Student: The target is a glycoside hydrolase family 19 catalytic domain-containing protein from Brassica cretica.

Target sequence: MFLFWFLSDSREKKSLQCLRICKEYSSERIFCKGFCYKEEIARGRYCQASSVYPCQPGKNYYGRGPIQITWNENYGAAGKFLGLPLLTDPDMVARNPDVAFKCAMWFWNEKVRPVVDQGFGATTRRINGGECDGGSPTRVQSRVNRYLEFCRQFGISSGTSLSC

Starting minibinder: NFSFSLDSLFFTKTTKKNLLMFAIEFLIIAKDNEEEEEEDEEEKEEDDEFAAKFLEFIAEQAAELEKQ

A model of the two together, with the target as the first chain:
Amino acid sequence: MFLFWFLSDSREKKSLQCLRICKEYSSERIFCKGFCYKEEIARGRYCQASSVYPCQPGKNYYGRGPIQITWNENYGAAGKFLGLPLLTDPDMVARNPDVAFKCAMWFWNEKVRPVVDQGFGATTRRINGGECDGGSPTRVQSRVNRYLEFCRQFGISSGTSLSC
Amino acid sequence: NFSFSLDSLFFTKTTKKNLLMFAIEFLIIAKDNEEEEEEDEEEKEEDDEFAAKFLEFIAEQAAELEKQ
Repeated sequence: MFLFWFLSDSREKKSLQCLRICKEYSSERIFCKGFCYKEEIARGRYCQASSVYPCQPGKNYYGRGPIQITWNENYGAAGKFLGLPLLTDPDMVARNPDVAFKCAMWFWNEKVRPVVDQGFGATTRRINGGECDGGSPTRVQSRVNRYLEFCRQFGISSGTSLSC
Repeated sequence: NFSFSLDSLFFTKTTKKNLLMFAIEFLIIAKDNEEEEEEDEEEKEEDDEFAAKFLEFIAEQAAELEKQ
């Protein structure tokens, strides 16, 4: 299960609602960027048995936010870390841009940060592992190309081990 | 103001590299999550400007954390 999993060939991605995140550059300009809070149309339950983060009555844990947080255990764990009632109110991720981004930061800290020193390819495996090992070489290469361009712009080393 | 800020609970004792990597990877993911629709040169320029400002904001936050 992938926290901000997006299915590269999924028709579900194309039918999700897209919410914009706005950033104010200055008092004279508000700059809105299309970070889509994807919300699955099927709105599946995504409930696993859990003694720590039990599914709540009438609550569904389908993908929400730019990172598509999914499953009761992830909503519960992110909520515990953030100090937010995400297990009991999972819709908060779709309603509140700050909550949506905080869930992305939680996933990074929990799942991606431990492998950052192993190279960009290891991070892709944690984020979109289905594309690795021949799953989608084109998508993997596209991510590498974008990564290299951002590294150049920011003046930081890309490192090695870029693909998966 | 950006709609989120770095929280010490998230990035306590983090490195500048980790924070910049988060920002870069998040921008890559955000681009992948956008629906593919018409994108003209003006919209592309706005995307590039947003990415630069977001990375600059994260770099400023990283520098502030290093003072701690």

Tutor: Every structure and binding outcome here is computed rather than measured.

Student: The first variant has glutamine in place of the binder's Phe10, isoleucine in place of Phe50 and leucine in place of Glu56. On the target, Phe10 rests against Phe81, Leu82, Lys102, Met105 and Trp106, Phe50 meets Phe31, Lys33 and Phe35, and Glu56 grazes Phe154. Suppose I claim it binds better than the starting design. Do you agree?

Tutor: I disagree; it is predicted to bind worse, and no reliable pose emerges. Removing aromatic rings from greasy patches may be responsible, but the substitutions can't be judged separately. The starting design remains the incumbent.

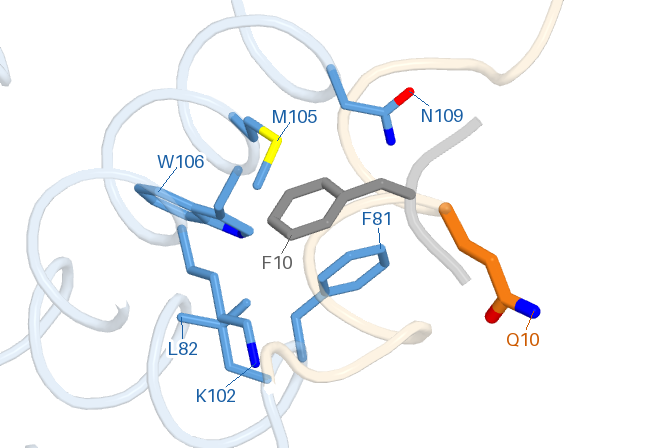
Glutamine in place of Phe10 near the target's Phe81, Met105 and Trp106, with the variant overlaid on the earlier pose, the old side chain gray, the new one orange and target residues blue. Each close-up shows one of several predicted models, with close polar atoms joined by dashes; the description keeps to bonds found in a majority of the models.

Student: Would binding be better or worse with aspartate in place of Asn1, lysine in place of Glu25 and phenylalanine in place of Glu46? Asn1 has no lasting contact. Glu25, in helix 2, lies against the target's Trp108 and Phe120 and hydrogen-bonds to Thr123, while Glu46 brushes its Phe31.

Tutor: Neither; predicted binding is similar, so the incumbent stays. In a shifted pose, Lys25 keeps those partners and adds the target's Thr124 and Ile127, and Phe46 meets its Lys23 and Phe31. Length may matter more than charge at position 25.

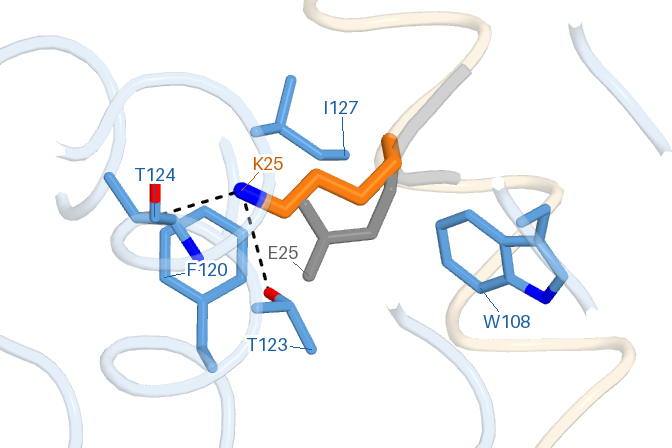
Lysine in place of Glu25, with the target's Trp108, Phe120 and Thr123.

Student: Should I expect serine in place of Asn1, glutamate in place of Asp32 and aspartate in place of Ala63 to change binding? Only Asp32 engages the target, through salt bridges to Arg143 and Arg146.

Tutor: Yes, the prediction changes for the better, and this becomes the incumbent. Glu32 pairs with and lies along Arg143, and the pose moves, bringing the binder's Leu20 onto the target's Ile156. Ser1 and Asp63 make no lasting contact, but no single substitution can take the credit.

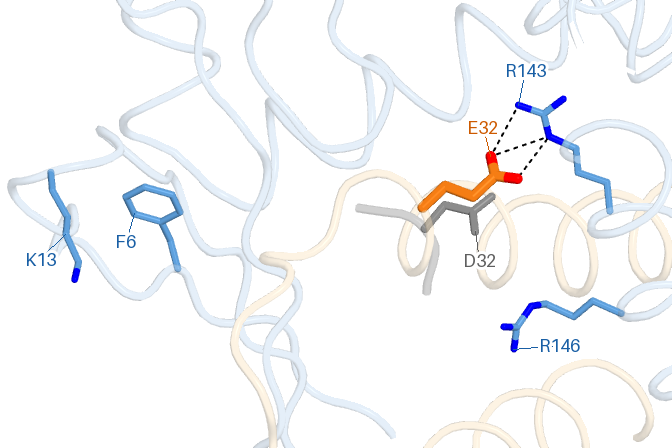
Glutamate in place of Asp32, with the target's Arg143 and Arg146.

Student: Glu25 now touches the target's Trp108, Phe120 and Ile127 and hydrogen-bonds to Thr123. Does aspartate in its place gain or lose affinity?

Tutor: It loses predicted affinity. Asp25 hydrogen-bonds to Trp108 and keeps Ile127, but misses Phe120 and Thr123. The pose shifts, and the binder's Lys17 loses its salt bridge to the target's Asp117. With the charge unchanged, shorter reach is the likely problem.

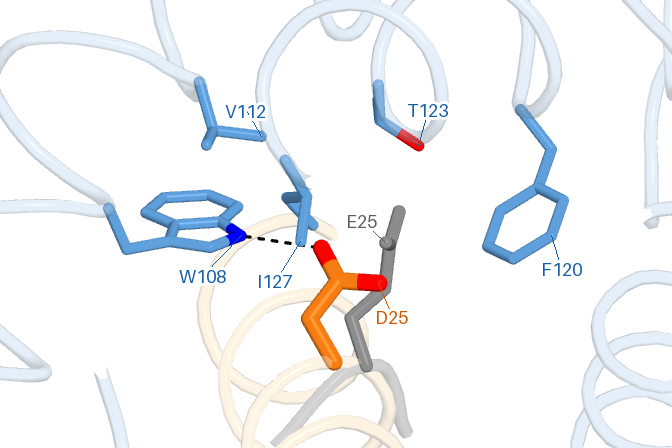
Aspartate in place of Glu25, with the target's Trp108, Phe120, Thr123 and Ile127.

Student: Would tyrosine in place of the binder's Phe2, lysine in place of Glu32 and isoleucine in place of Glu35 strengthen the grip? Phe2 touches the target's Phe4 and Asp98, Glu32 pairs with Arg143, and Glu35 is free.

Tutor: No, the modelled grip weakens. Tyr2 loses contact, while Ile35 finds the target's Leu16 and the backbone of Cys36. Lys32 pairs with the target's Glu131 but sits near its Arg139 and Arg143, so repulsion is one plausible contributor.

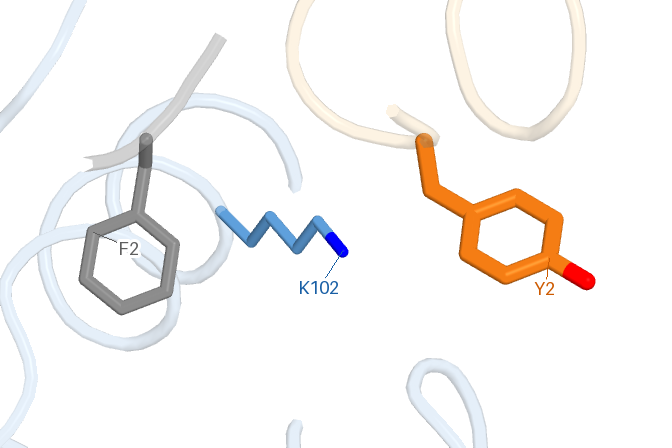
Tyrosine in place of Phe2 near the target's Lys102, with the old binder overlaid on the new pose.

Student: How would binding shift with tyrosine in place of Leu27 and leucine in place of both Asp47 and Glu56? Of these, only Leu27 holds a contact, with the target's Phe150.

Tutor: It is predicted to weaken. Tyr27 touches the target's Arg146 and Phe150, Leu56 reaches Phe154, and Leu47 finds no partner. However, the binder's Ile28 comes away from Tyr147 and Phe150, so the added bulk may disturb existing packing.

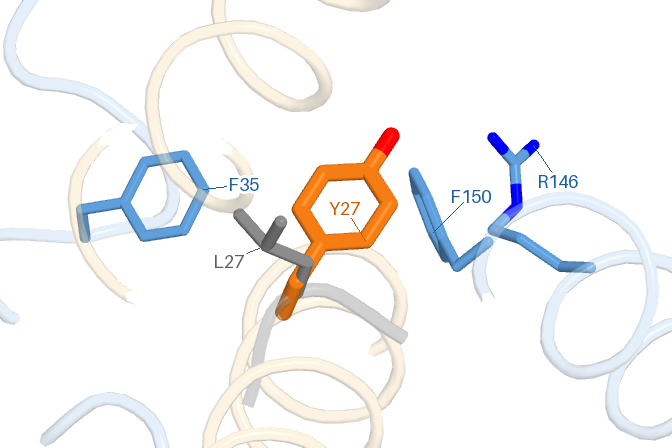
Tyrosine in place of Leu27, with the target's Phe35, Arg146 and Phe150.

Student: Take serine alone in place of the binder's Phe2, which touches the target's Phe4 and Asp98. I claim it beats the incumbent. Do you agree?

Tutor: I disagree; the two are predicted to be about equal, and the incumbent stands. Ser2 only skims that surface, which suggests the ring near the start of helix 1 contributes little.

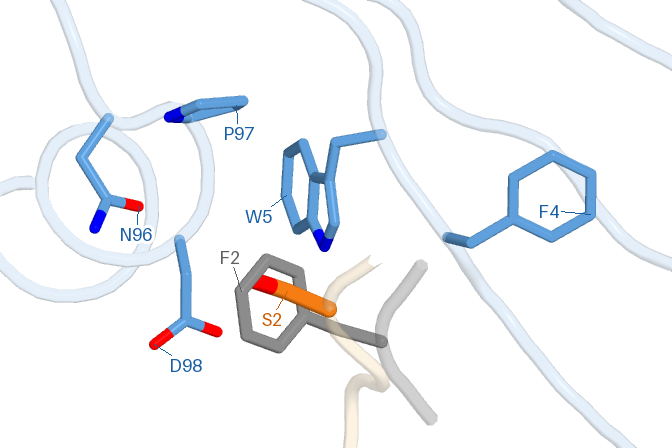
Serine in place of Phe2, with the target's Phe4 and Asp98.

Student: Leu55, in helix 3, rests on the target's Phe154. Is binding better or worse with tyrosine in its place?

Tutor: Better, by prediction, and Tyr55 is carried forward. It keeps Phe154 as its partner, while a change in pose brings the binder's Leu27 onto that ring too and Asn33 onto the target's Cys36. The gain may come from this reseating as much as from tyrosine itself.

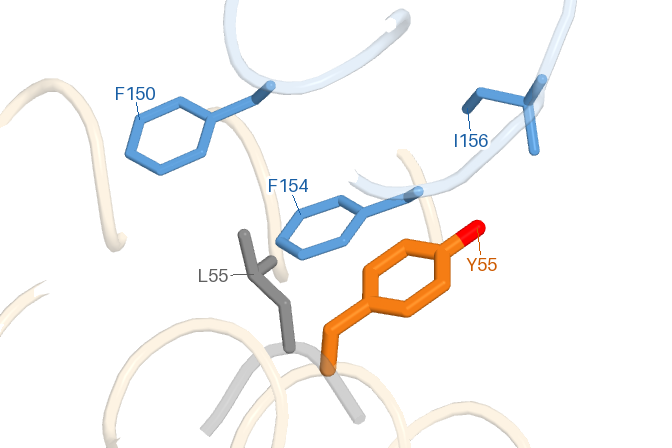
Tyrosine in place of Leu55, with the target's Phe150, Phe154 and Ile156.

Student: Should methionine in place of Phe50 leave binding intact? That ring sits among the target's Ile21, Phe31, Lys33 and Phe35.

Tutor: No, predicted binding changes for the worse. Met50 keeps Phe31 and Lys33 but loses Ile21 and Phe35. A slender, flexible chain probably covers this patch less well than a broad ring.

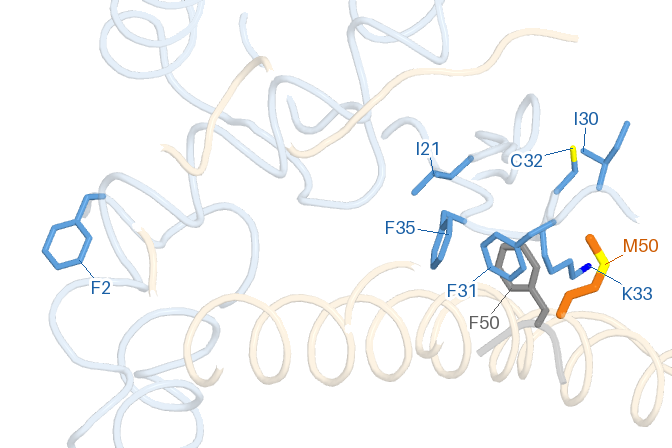
Methionine in place of Phe50, with the target's Ile21, Phe31, Lys33 and Phe35.

Student: Ile24, in helix 2, nestles against the target's Tyr147, Phe150 and Phe154. Does tyrosine in its place gain or lose affinity?

Tutor: It loses a great deal of predicted affinity, and the binder has no dependable pose. I infer that these rings leave room for a compact hydrophobic side chain, but not for a large ring bearing a hydroxyl.

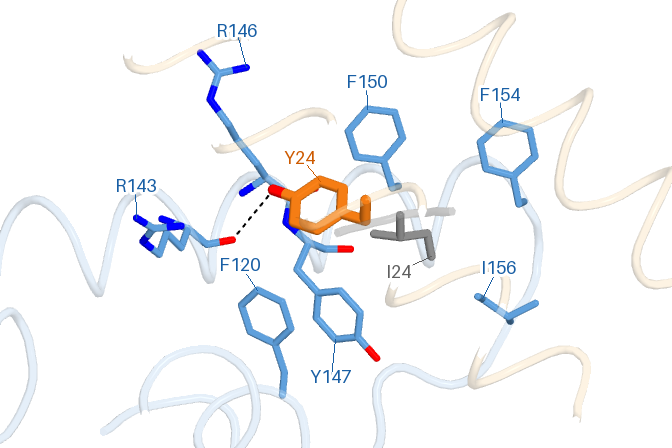
Tyrosine in place of Ile24, with the target's Tyr147, Phe150 and Phe154.

Student: Would methionine in place of Glu32, the partner of the target's Arg143, strengthen the grip?

Tutor: No, computed binding stays roughly where it is, so Glu32 remains. Met32 lies along the target's Arg139, Ser142 and Arg143. The salt bridge seems dispensable, perhaps because packing makes up for it.

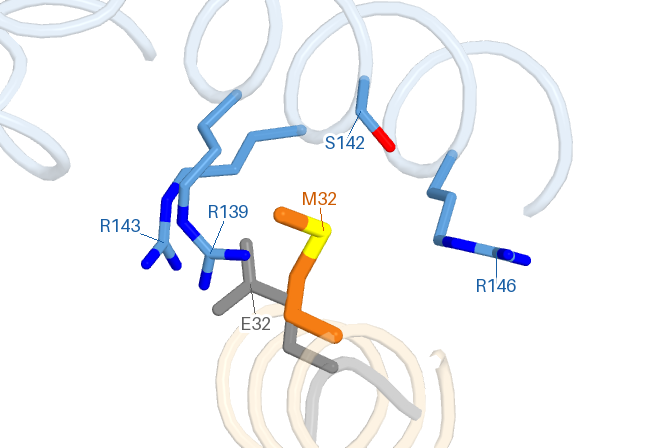
Methionine in place of Glu32, with the target's Arg139, Ser142 and Arg143.

Student: And how would binding shift with arginine in place of that same Glu32?

Tutor: It is predicted to weaken sharply. Arg32 pairs with the target's Glu131 but comes close to Arg139 and Arg143, as lysine does, and the pose moves. Since neutral methionine is tolerated, the likely trouble is positive charge among those arginines.

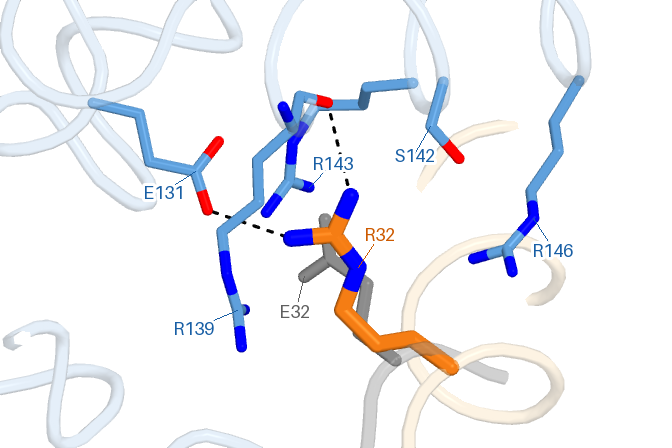
Arginine in place of Glu32, with the target's Glu131, Arg139 and Arg143.

Student: Glu39 sits in a binder loop with no lasting target contact. I claim serine in its place binds better. Do you agree?

Tutor: I disagree; the prediction is about level, and the incumbent is kept. Ser39 has no partner either, so this position probably matters little.

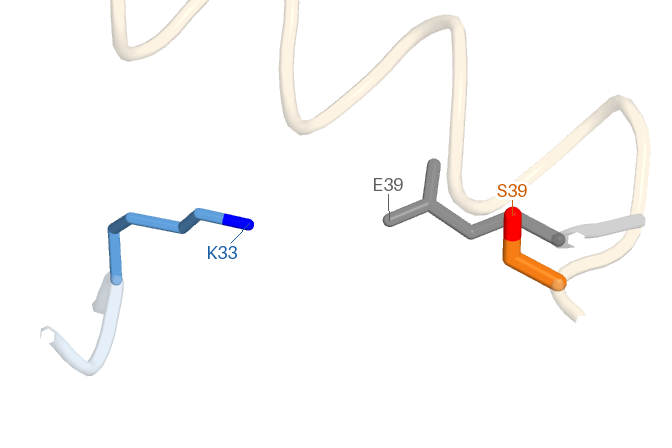
Serine in place of Glu39, with the target's Lys33.

Student: Met21, in helix 2, touches the target's Trp108, Val116 and Tyr147. Is binding better or worse with serine in its place?

Tutor: Far worse, according to the prediction, with no trustworthy pose. A small polar serine presumably cannot fill the hydrophobic space that methionine occupies.

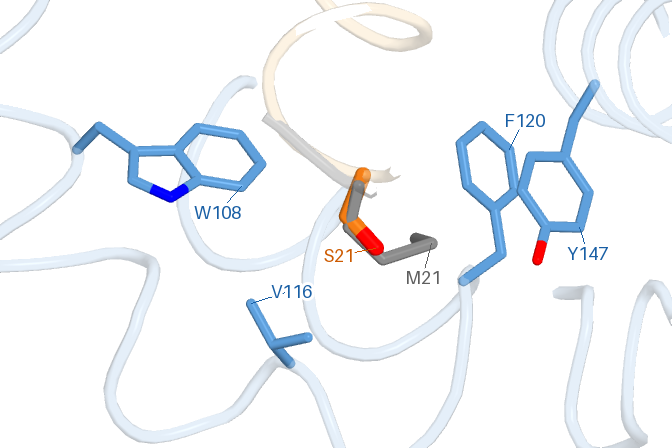
Serine in place of Met21, with the target's Trp108, Val116, Phe120 and Tyr147.

Student: Should I expect a change with methionine in place of both the binder's Phe4 and Phe54, and glutamine in place of Thr14? The binder's Phe4 meets the target's Phe4 and Phe101, Phe54 meets the target's Phe2, and Thr14 grazes its Arg113.

Tutor: Yes, a large predicted change for the worse. Gln14 settles against Arg113, but both methionines make only glancing contact, and the binder's Phe10 loses the target's Phe81 and Trp106. Lost aromatic packing is a reasonable suspect, though no substitution is isolated.

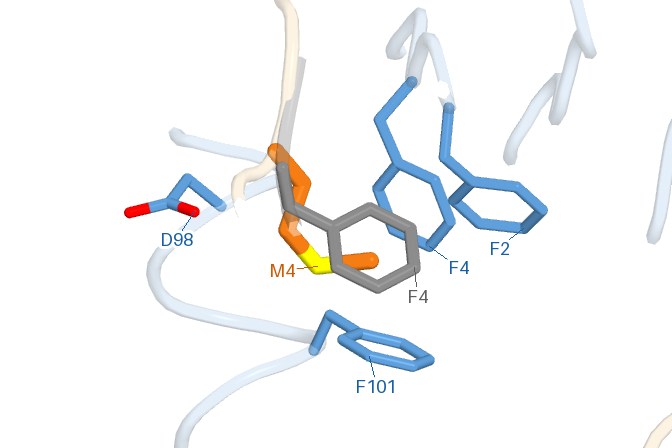
Methionine in place of the binder's Phe4, with the target's Phe2, Phe4, Asp98 and Phe101.

Student: Asn33, in helix 2, hydrogen-bonds to the backbone of the target's Cys36 and touches Tyr37. Does proline in its place gain or lose affinity?

Tutor: Predicted affinity falls steeply. Pro33 merely brushes the target's Arg139, and the pose shifts, taking the binder's Ile24 off Phe154. Proline can't donate a hydrogen bond and tends to disrupt helices, and either could explain the loss.

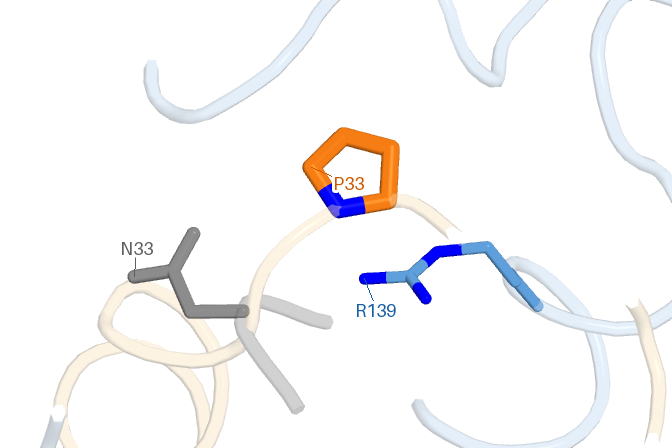
Proline in place of Asn33 near the target's Arg139, with the old binder overlaid on the new pose.

Student: Would aspartate in place of Phe10 strengthen the grip? The ring still lies among the target's Phe81, Leu82, Lys102, Met105 and Trp106, and its backbone hydrogen-bonds to Asn109.

Tutor: No, the modelled grip weakens. Asp10 keeps only Phe81. A short, charged side chain probably suits this mostly hydrophobic patch poorly, which fits the earlier variant containing glutamine here.

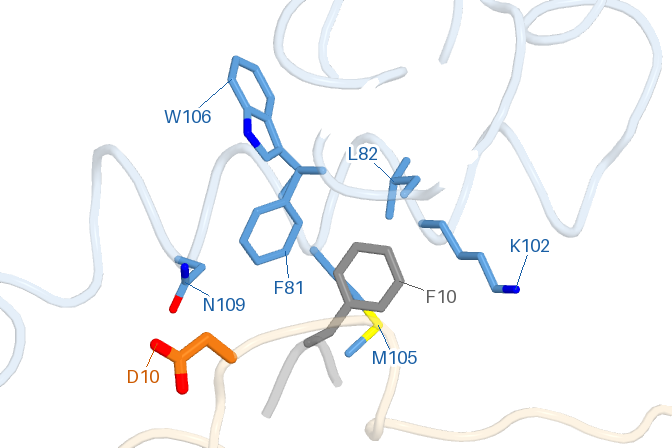
Aspartate in place of Phe10, with the target's Phe81, Leu82, Met105 and Trp106.

Student: How would binding shift with isoleucine in place of Tyr55, which rests on the target's Phe154?

Tutor: It is predicted to strengthen, making this the incumbent. Ile55 touches the target's Phe150 and Gln153 as well as Phe154. The pose also moves, with the binder's Phe10 going to the target's Trp108 and Phe11 to Phe81 and Leu82. As isoleucine and tyrosine both outdo leucine, shape and overall seating probably matter more than aromaticity.

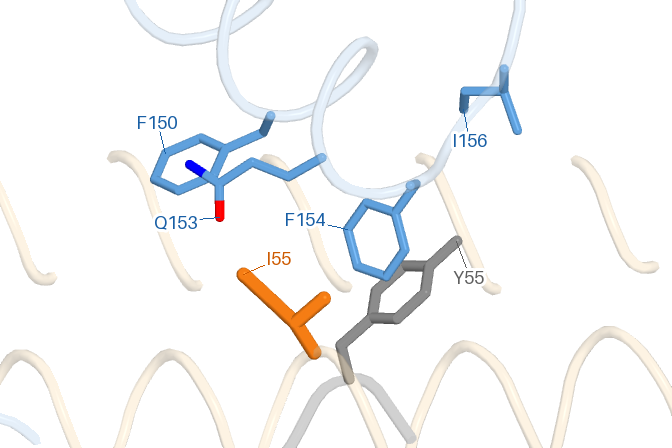
Isoleucine in place of Tyr55, with the target's Phe150, Gln153 and Phe154.

Student: Phe26, in helix 2, touches the target's Phe4 and Phe35. I claim methionine in its place binds better. Do you agree?

Tutor: I disagree; predicted binding is about equal, so Phe26 stays. In a shifted pose, Met26 keeps Phe35 and trades the target's Phe4 for Phe101 and Ala104. Either hydrophobic shape seems acceptable.

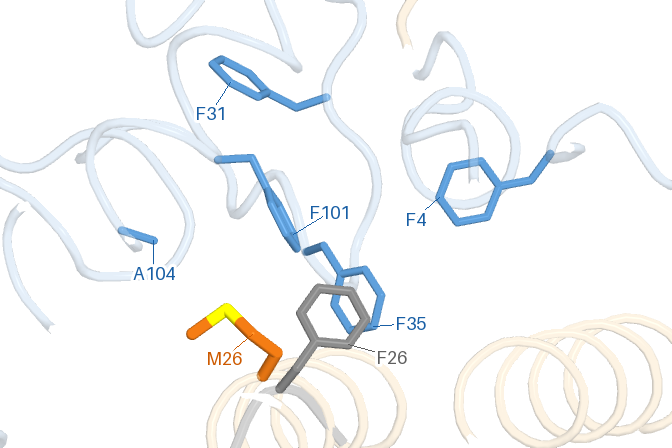
Methionine in place of Phe26, with the target's Phe4, Phe35, Phe101 and Ala104.

Student: Which design is best overall?

Tutor: The one with serine in place of Asn1, glutamate in place of Asp32, isoleucine in place of Leu55 and aspartate in place of Ala63. It is predicted to bind far better than the starting design, with a confidently modelled interface.

Final sequence: SFSFSLDSLFFTKTTKKNLLMFAIEFLIIAKENEEEEEEDEEEKEEDDEFAAKFIEFIAEQADELEKQ

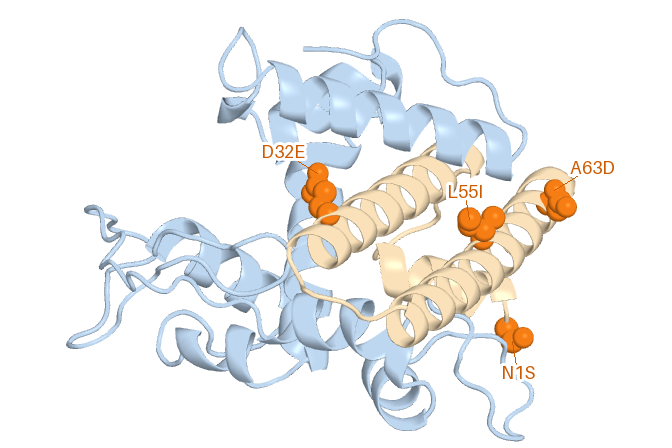
The whole final complex, with the target pale blue, the binder pale orange and the side chains that differ from the start as orange spheres.

Student: So what does this target want from a binder?

Tutor: The predictions favor a hydrophobic face centered on helix 2. Keep methionine at binder position 21 against the target's Trp108, Val116 and Tyr147, and compact isoleucine at 24 against Tyr147, Phe150 and Phe154. Ile28 and, from helix 3, Ile55 extend that packing.

They also favor phenylalanine at binder position 10 beside the target's Met105, and at 50, at least in the earlier poses. Position 26 accepts phenylalanine or methionine, 25 seems to need a long side chain, and 32 takes glutamate or methionine beside the target's Arg143. Positions 2 and 39 tolerate serine.

The predictions argue against positive charge at 32, proline at 33, tyrosine at 24, aspartate at 25, and small polar or charged side chains at 10 and 21.